The target is a RelE/ParE family toxin from a type II toxin-antitoxin system in an unclassified Xenorhabdus. The site spans one face of a helix, the turn that follows it and a neighbouring beta strand, and the binder is a nanobody.

Target sequence: MPSIIWLRSALHDVERIHRFWKQRDTAIASRAVSVIRQGVKLLLKHPQSGRPAEGFESEYCELLIDFGDSGFMILYRYDGKQVSIINVKHQRELGY

Starting nanobody, numbered sequentially along the chain: QVQLQESGGGLVQAGGSLRLSCAASGRGFSINAAGWFRQAPGTEREFVAAIIWRNGITYYADSVKGRFTISIDKAKNTVYLQMNSLKPEDTAVYYCAAIVYTRSRGYTLYWGQGTQVTVSS

Folding the sequences together gives this model.
């Protein structure tokens, strides 16, 4: 089973997402962090679930985590031994 | 999109059995992997079991190995958790999770809403 590393950028992203939701409801903020952290554990069982886009960077993958009418995009890299969580993006933070 | 619906929770005495089901519904989707997590009050949600859809490989947390069995029915897009030899410490809300592919969203992890399992001593 592959090991997991959270890059500093991903940890900062999760903190930002927590702060965003904490302004609305502490319970929702905790749930957002939980679905991200625990969802990654399912990804570890099948790291190729977020298959890479066709092209030259086959080790880079993305996985969306559903969260109500928004979602969290997980950018990660899998080299066959380790999953590196690079960024977590929240679509509401980008505006629309 | 895709929805996950858990069922089969309830109250059971220690030593008893329950079978949980999680049905995926929607249009134009395929499941890559599915699993079960659980959360007791005051604790962090924890991994219980997972199954890889294509090849049937399974994974279990040490605390449930030998007592719980995960399985699938591909025709019904349903994942099951057979829970035997239940203990009071198995009391939790059980959540289904699945990684699903659709053309519109790509690979997406969905969570179910949870089903309560209560094991009385």
């Amino acid at each position: 089973m592959p090991s997991i590393i959270w890059l500093r950028s991903a940890l900062h992203d999760v903190e930002r997402i927590h702060r965003f939701w904490k302004q609305r409801d502490t319970a929702i903020a905790s749930r957002a962090v939980s679905v991200i952290r625990q969802g990654v554990k399912l990804l570890l069982k099948h790291p190729q679930s977020g298959r890479p886009a066709e092209g030259f960077e086959s080790e880079y993958c993305e996985l969306l985590i559903d969260f109500g009418d928004s979602g969290f995009m997980i950018l990660y890299r899998y080299d066959g031994k380790q999953v590196s969580i690079i960024n977590v993006k929240h679509q509401r933070e980008l505006g629309y | 999109q895709v929805q996950l619906q858990e069922s089969g929770g309830g109250l059971v005495q220690a030593g008893g059995s329950l079978r949980l089901s999680c049905a995926a519904s929607g249009r134009g989707f395929s499941i890559n992997a599915a699993g079960w997590f659980r959360q007791a009050p005051g604790t962090e949600r924890e991994f219980v079991a997972a199954i890889i859809w294509r090849n049937g490989i399974t994974y279990y947390a040490d605390s449930v190995k030998g007592r719980f069995t995960i399985s699938i029915d591909k025709a019904k897009n349903t994942v099951y958790l057979q829970m035997n030899s239940l203990k009071p410490e198995d009391t939790a809300v059980y959540y289904c999770a699945a990684i699903v592919y659709t053309r519109s969203r790509g690979y997406t992890l969905y969570w179910g809403q949870g089903t309560q399992v209560t094991v009385s001593s």

Nothing here is measured in a lab: the structures are computed, and every effect is called from a prediction model's assessment of the interface.

At the start, the nanobody's CDR3 runs alongside the target strand at L64 and D66, while framework residues F37, R45, F47 and W111 cover the target helix from V35 to K45. All edits are to the nanobody.

## Mutant 1: L109E

L109, in CDR3, rests against the target's G39, L42, L63 and I65, and forms backbone hydrogen bonds with L64 and D66. Glutamate here is predicted to be very harmful, leaving the model unable to place the nanobody reliably. Burying a charge in this nonpolar pocket probably costs too much.

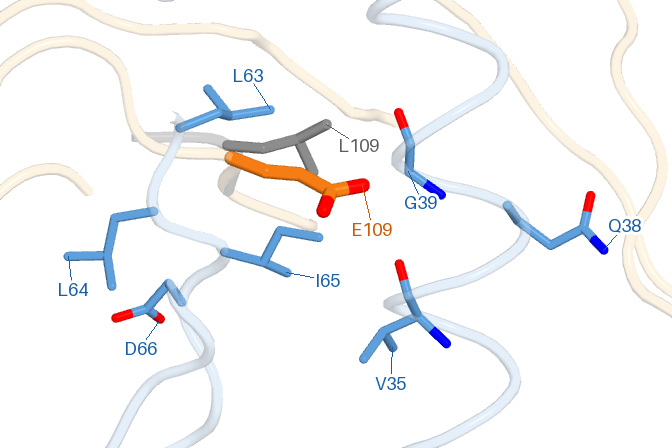
L109E laid onto the earlier pose near target G39, L63 and I65, with the old side chain gray, the new one orange and the target blue. In every panel, a dashed line is a polar contact in that particular model; the description keeps to bonds found in a majority of the models.

## Mutant 2: L109F

The same leucine, between the target's helix and strand, becomes phenylalanine. By the model, this mutant is far less likely to bind, and no dependable complex emerges. Hydrophobicity alone seems insufficient: a rigid ring may not fit where a branched leucine does.

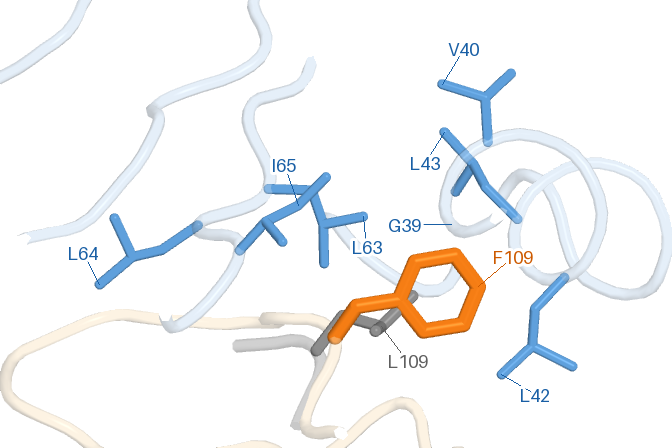
L109F laid onto the earlier pose, with target G39, L42, L43 and L63.

## Mutant 3: A97I

A97, at the base of CDR3, only grazes the target's L42. Isoleucine is predicted to be strongly harmful, and the binding position becomes uncertain. The alanine's slight contact may reflect a tight space with no room for more.

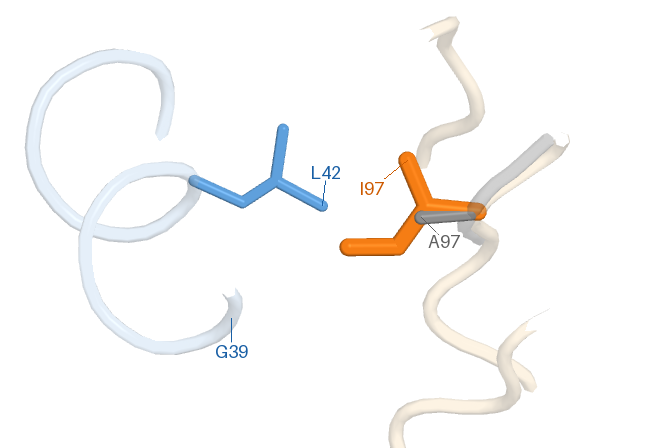
A97I beside target G39 and L42.

## Mutant 4: I99M and Y110S

In CDR3, I99 touches the target's L42 and S49, and Y110 lies against D66. The pair of edits makes binding much less likely, by the model, with no trustworthy pose. A more flexible side chain at 99 or the lost ring at 110 could be responsible.

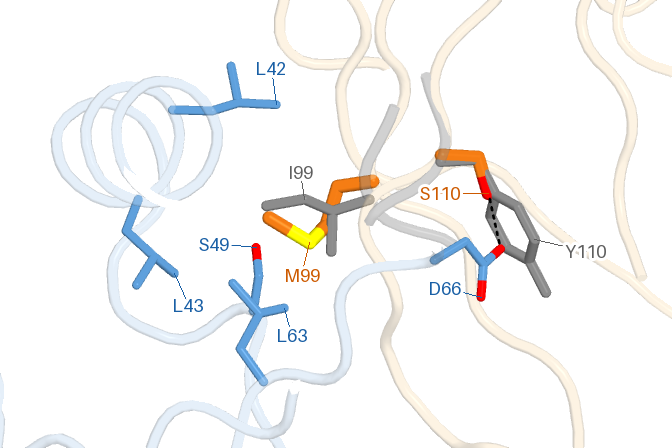
I99M and Y110S with target L42, S49 and D66.

## Mutant 5: I99Y

Here I99 changes alone, offering a tyrosine to the target's L42 and S49. The edit is predicted to be severely harmful, and the model finds no convincing docking. A long ring with a polar tip probably suits this space less well than compact isoleucine.

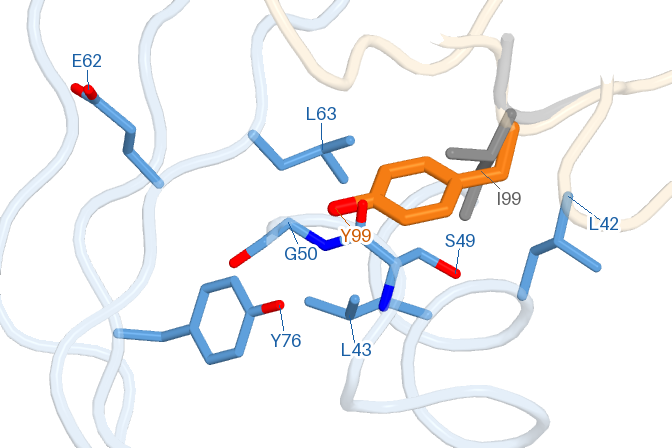
I99Y laid onto the earlier pose, among target L42, L43, S49 and L63.

## Mutant 6: A97I and I99L

Both edits face the target's L42, which A97 brushes and I99 contacts along with S49. This mutant is far less likely to bind, by the model, and has no reliable placement. A97I does comparable damage alone, so little can be concluded about leucine at 99.

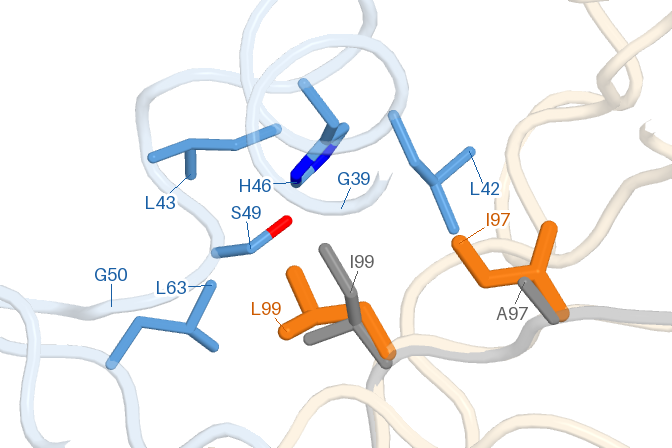
A97I and I99L laid onto the earlier pose, near target G39, L42 and S49.

## Mutant 7: Y59M

Y59, in CDR2, lies against the target's K45. Methionine is predicted to be very harmful, with the complex left in doubt. A flat ring can support a lysine's long side chain, though that contact alone hardly explains so large a loss.

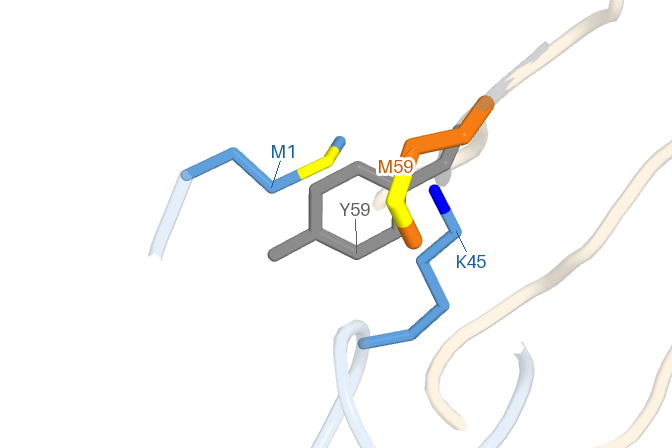
Y59M with target M1 and K45.

## Mutant 8: T108W and Y110D

These CDR3 positions flank L109, with T108 touching the target's L64 and D66, and Y110 touching D66. Together the edits are predicted to be highly harmful, and no credible pose remains. Tryptophan might crowd the paired strands, and aspartate might repel D66, but the effects cannot be separated.

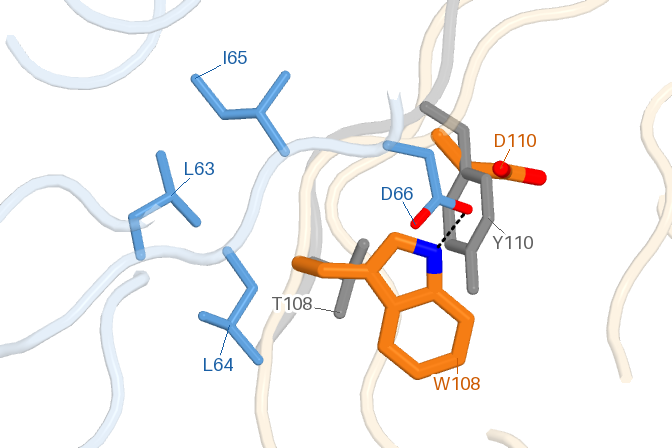
T108W and Y110D along target L63, L64, I65 and D66.

## Mutant 9: N32L and T108V

N32, in CDR1, skims the target's H46 and S49, while T108 meets L64 and D66. By the model, this mutant is more likely to bind, and it becomes the best design so far.

L32 now sits against the target's S49, V108 keeps L64 but lets go of D66, and the nanobody's I99 gains contact with L43. Valine has threonine's shape without the hydroxyl, which plausibly suits a leucine neighbour, and L32 may fill out the edge of the interface. Neither edit is tested alone, so both are carried forward without individual credit.

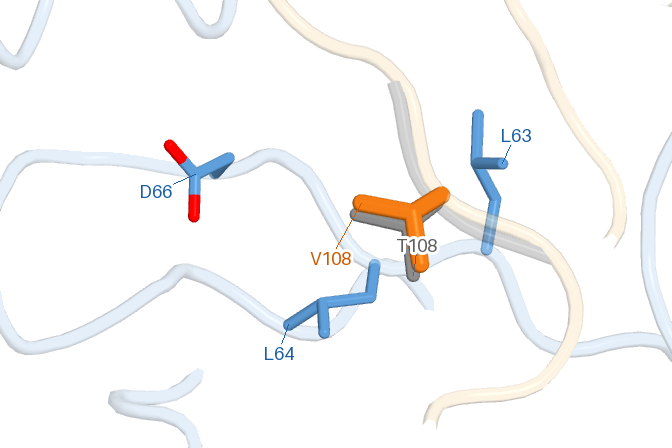
T108V beside target L63, L64 and D66.

## Mutant 10: Y59L and R105Q

Y59 leans on the target's K45, and R105, in CDR3, forms a salt bridge with D66. Against the new best design, the combination is predicted to be very harmful and yields no dependable structure for the complex. Leucine removes the ring and glutamine removes the charge; either loss could matter.

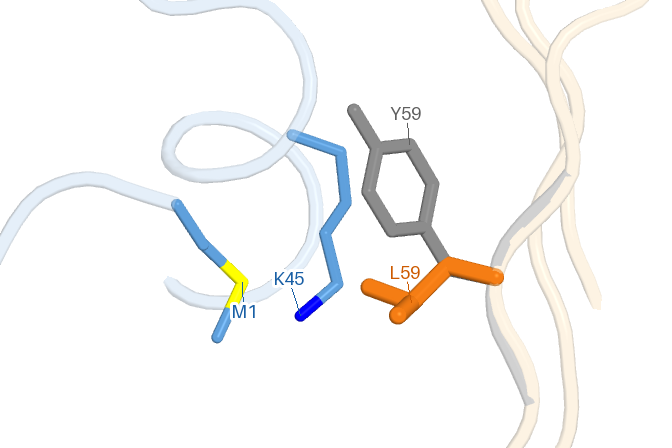
Y59L laid onto the earlier pose, with target M1 and K45.

## Mutant 11: A33W

A33, in CDR1, makes only glancing contact with the target's L42 and H46. With tryptophan, binding is far less likely, by the model, and the nanobody's position is unresolved. The largest side chain probably overfills the gap at the end of the target helix.

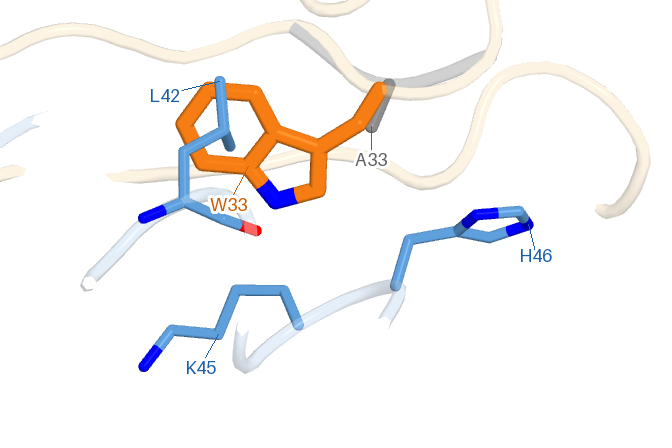
A33W laid onto the earlier pose, near target L42, K45 and H46.

## Mutant 12: A50W and Y107L

A50, in CDR2, just reaches the target's L42 and K45. Y107, in CDR3, covers S49, G50 and R51, and pairs its backbone with L64. The two edits are predicted to be strongly harmful, with no firm pose. Tryptophan may collide with the helix, and leucine offers the turn no side-chain hydrogen bond, but neither is isolated.

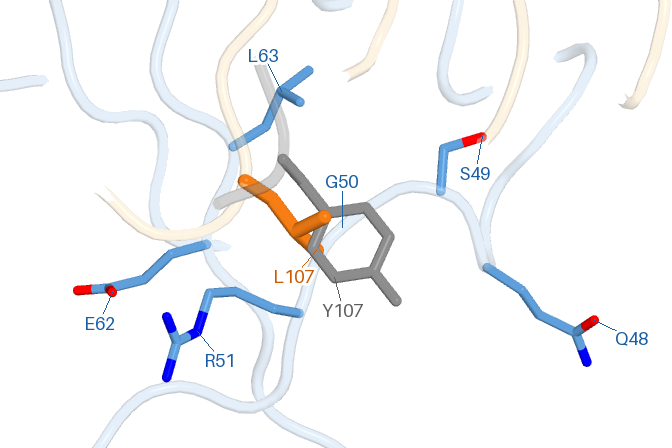
Y107L next to target S49, G50 and R51.

## Mutant 13: Y59H and I99T

Y59 contacts the target's K45, and I99 now touches L42, L43 and S49. The model makes this mutant much less likely to bind and cannot dock it convincingly. Threonine brings a hydroxyl into a largely nonpolar patch, and histidine offers K45 a smaller ring, so either could be the cause.

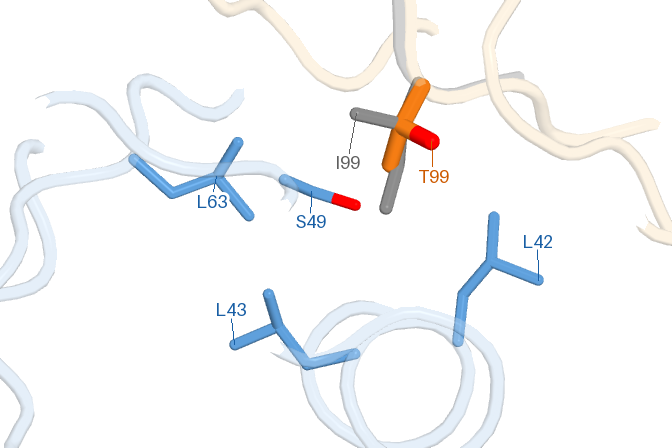
I99T among target L42, L43, S49 and L63.

## Mutant 14: A33I

A33, with its faint contacts to the target's L42 and H46, becomes isoleucine. This edit is predicted to be helpful and joins the best design so far.

I33 nestles against the target's L42, K45 and H46, although the nanobody's I52 loses a contact with K45. Taken with A33W, this suggests a gap that a medium hydrophobic side chain fills and a large ring overflows.

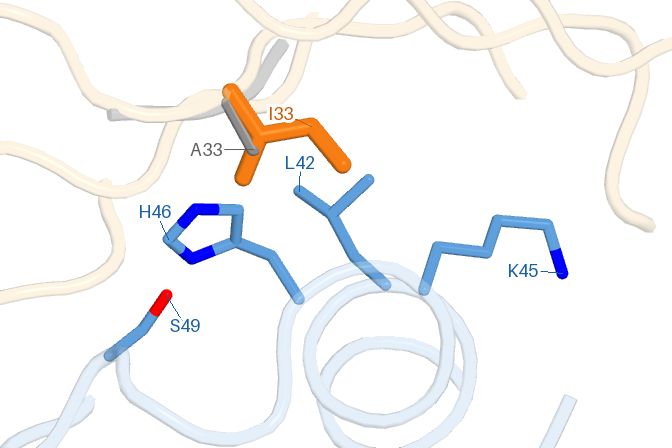
A33I with target L42, K45, H46 and S49.

## Mutant 15: Y59T and Y110E

Both edits replace tyrosines, Y59 against the target's K45 and Y110 against D66. The mutant is less likely to bind, by the model, and is set aside.

T59 still touches K45, and E110 still touches D66 but brings a negative charge close to it. Repulsion is a plausible cause, though the lost ring at 59 may contribute. The contacts do not explain why threonine at 59 preserves a pose when methionine does not.

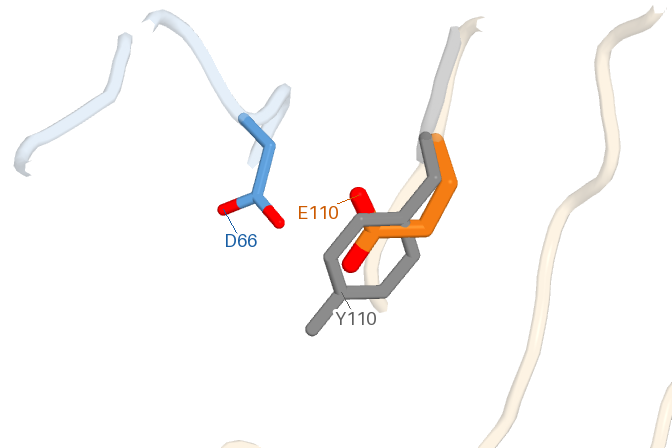
Y110E beside target D66.

## Mutant 16: Y107S

Y107 spreads its ring over the target's S49, G50 and R51, with its backbone bonded to L64. Serine is predicted to be helpful, giving a new best design so far.

S107 keeps the L64 pairing and the G50 contact, and adds hydrogen bonds to the target backbone at S49 and R51. The nanobody's Y59 also gains a hydrogen bond to the backbone of K45. A short side chain probably puts its hydroxyl where the turn's exposed backbone can use it, which tyrosine is too long to do and leucine cannot do at all.

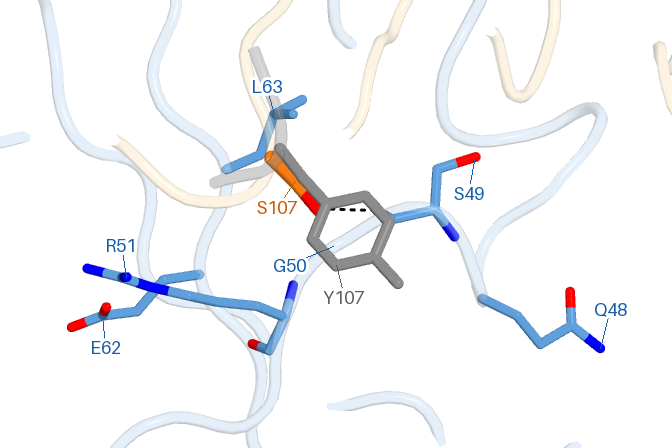
Y107S with target S49, G50 and R51.

## Mutant 17: L109R

L109, still enclosed by the target's G39, L42, L63 and I65, becomes arginine. The edit is predicted to be very harmful, and the model loses any reliable pose. Although the target's D66 is close, the contact there is through the backbone, and the pocket itself appears to reject both charge and extra bulk.

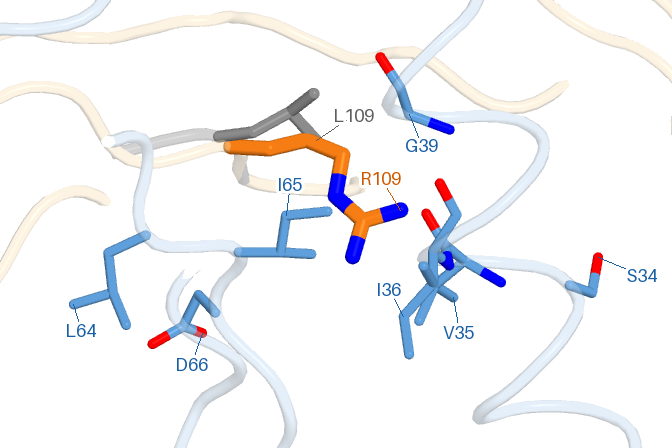
L109R laid onto the earlier pose, near target V35, G39, I65 and D66.

## What the target wants

The best design overall is mutant 16, which carries N32L, A33I, Y107S and T108V. By the model, it is far more likely to bind than the starting nanobody, and its interface is predicted with confidence.

Final sequence: QVQLQESGGGLVQAGGSLRLSCAASGRGFSILIAGWFRQAPGTEREFVAAIIWRNGITYYADSVKGRFTISIDKAKNTVYLQMNSLKPEDTAVYYCAAIVYTRSRGSVLYWGQGTQVTVSS

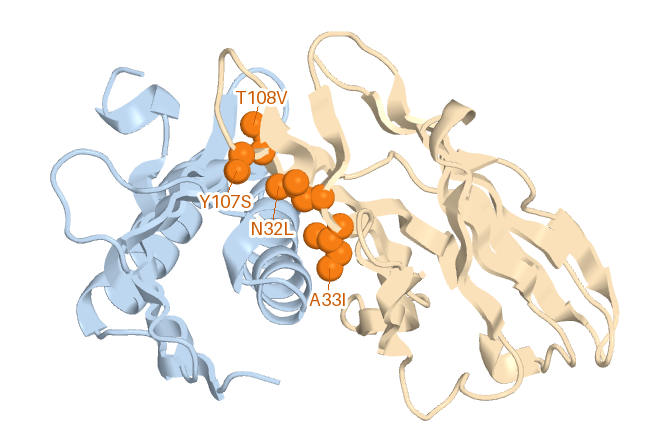
The whole final complex, with the target pale blue, the nanobody pale orange and the side chains that differ from the start as orange spheres.

The predictions favor a CDR3 that pairs its backbone with the target's L64 and D66 and fits aliphatic side chains between the helix and strand. That means leucine at nanobody position 109, isoleucine at 99 and a small alanine at 97. Around this core, they favor a medium hydrophobic residue at 33 against the target's L42, K45 and H46, and serine at 107 to bond with the backbone of the S49 to R51 turn. L32 and V108 are supported as a pair.

Tyrosine at 59, against the target's K45, is worth keeping. So are R105 and Y110 beside the target's D66, though they are only ever changed alongside other edits. The framework's F37, R45, F47 and W111 cover the helix in both the starting and final designs, but are untested.

The predictions argue against charge at nanobody position 109, aromatic rings at 33, 99 or 109, and extra bulk at 97. Less certainly, they also disfavor tryptophan at 50 or 108, and an acidic residue at 110 facing the target's D66.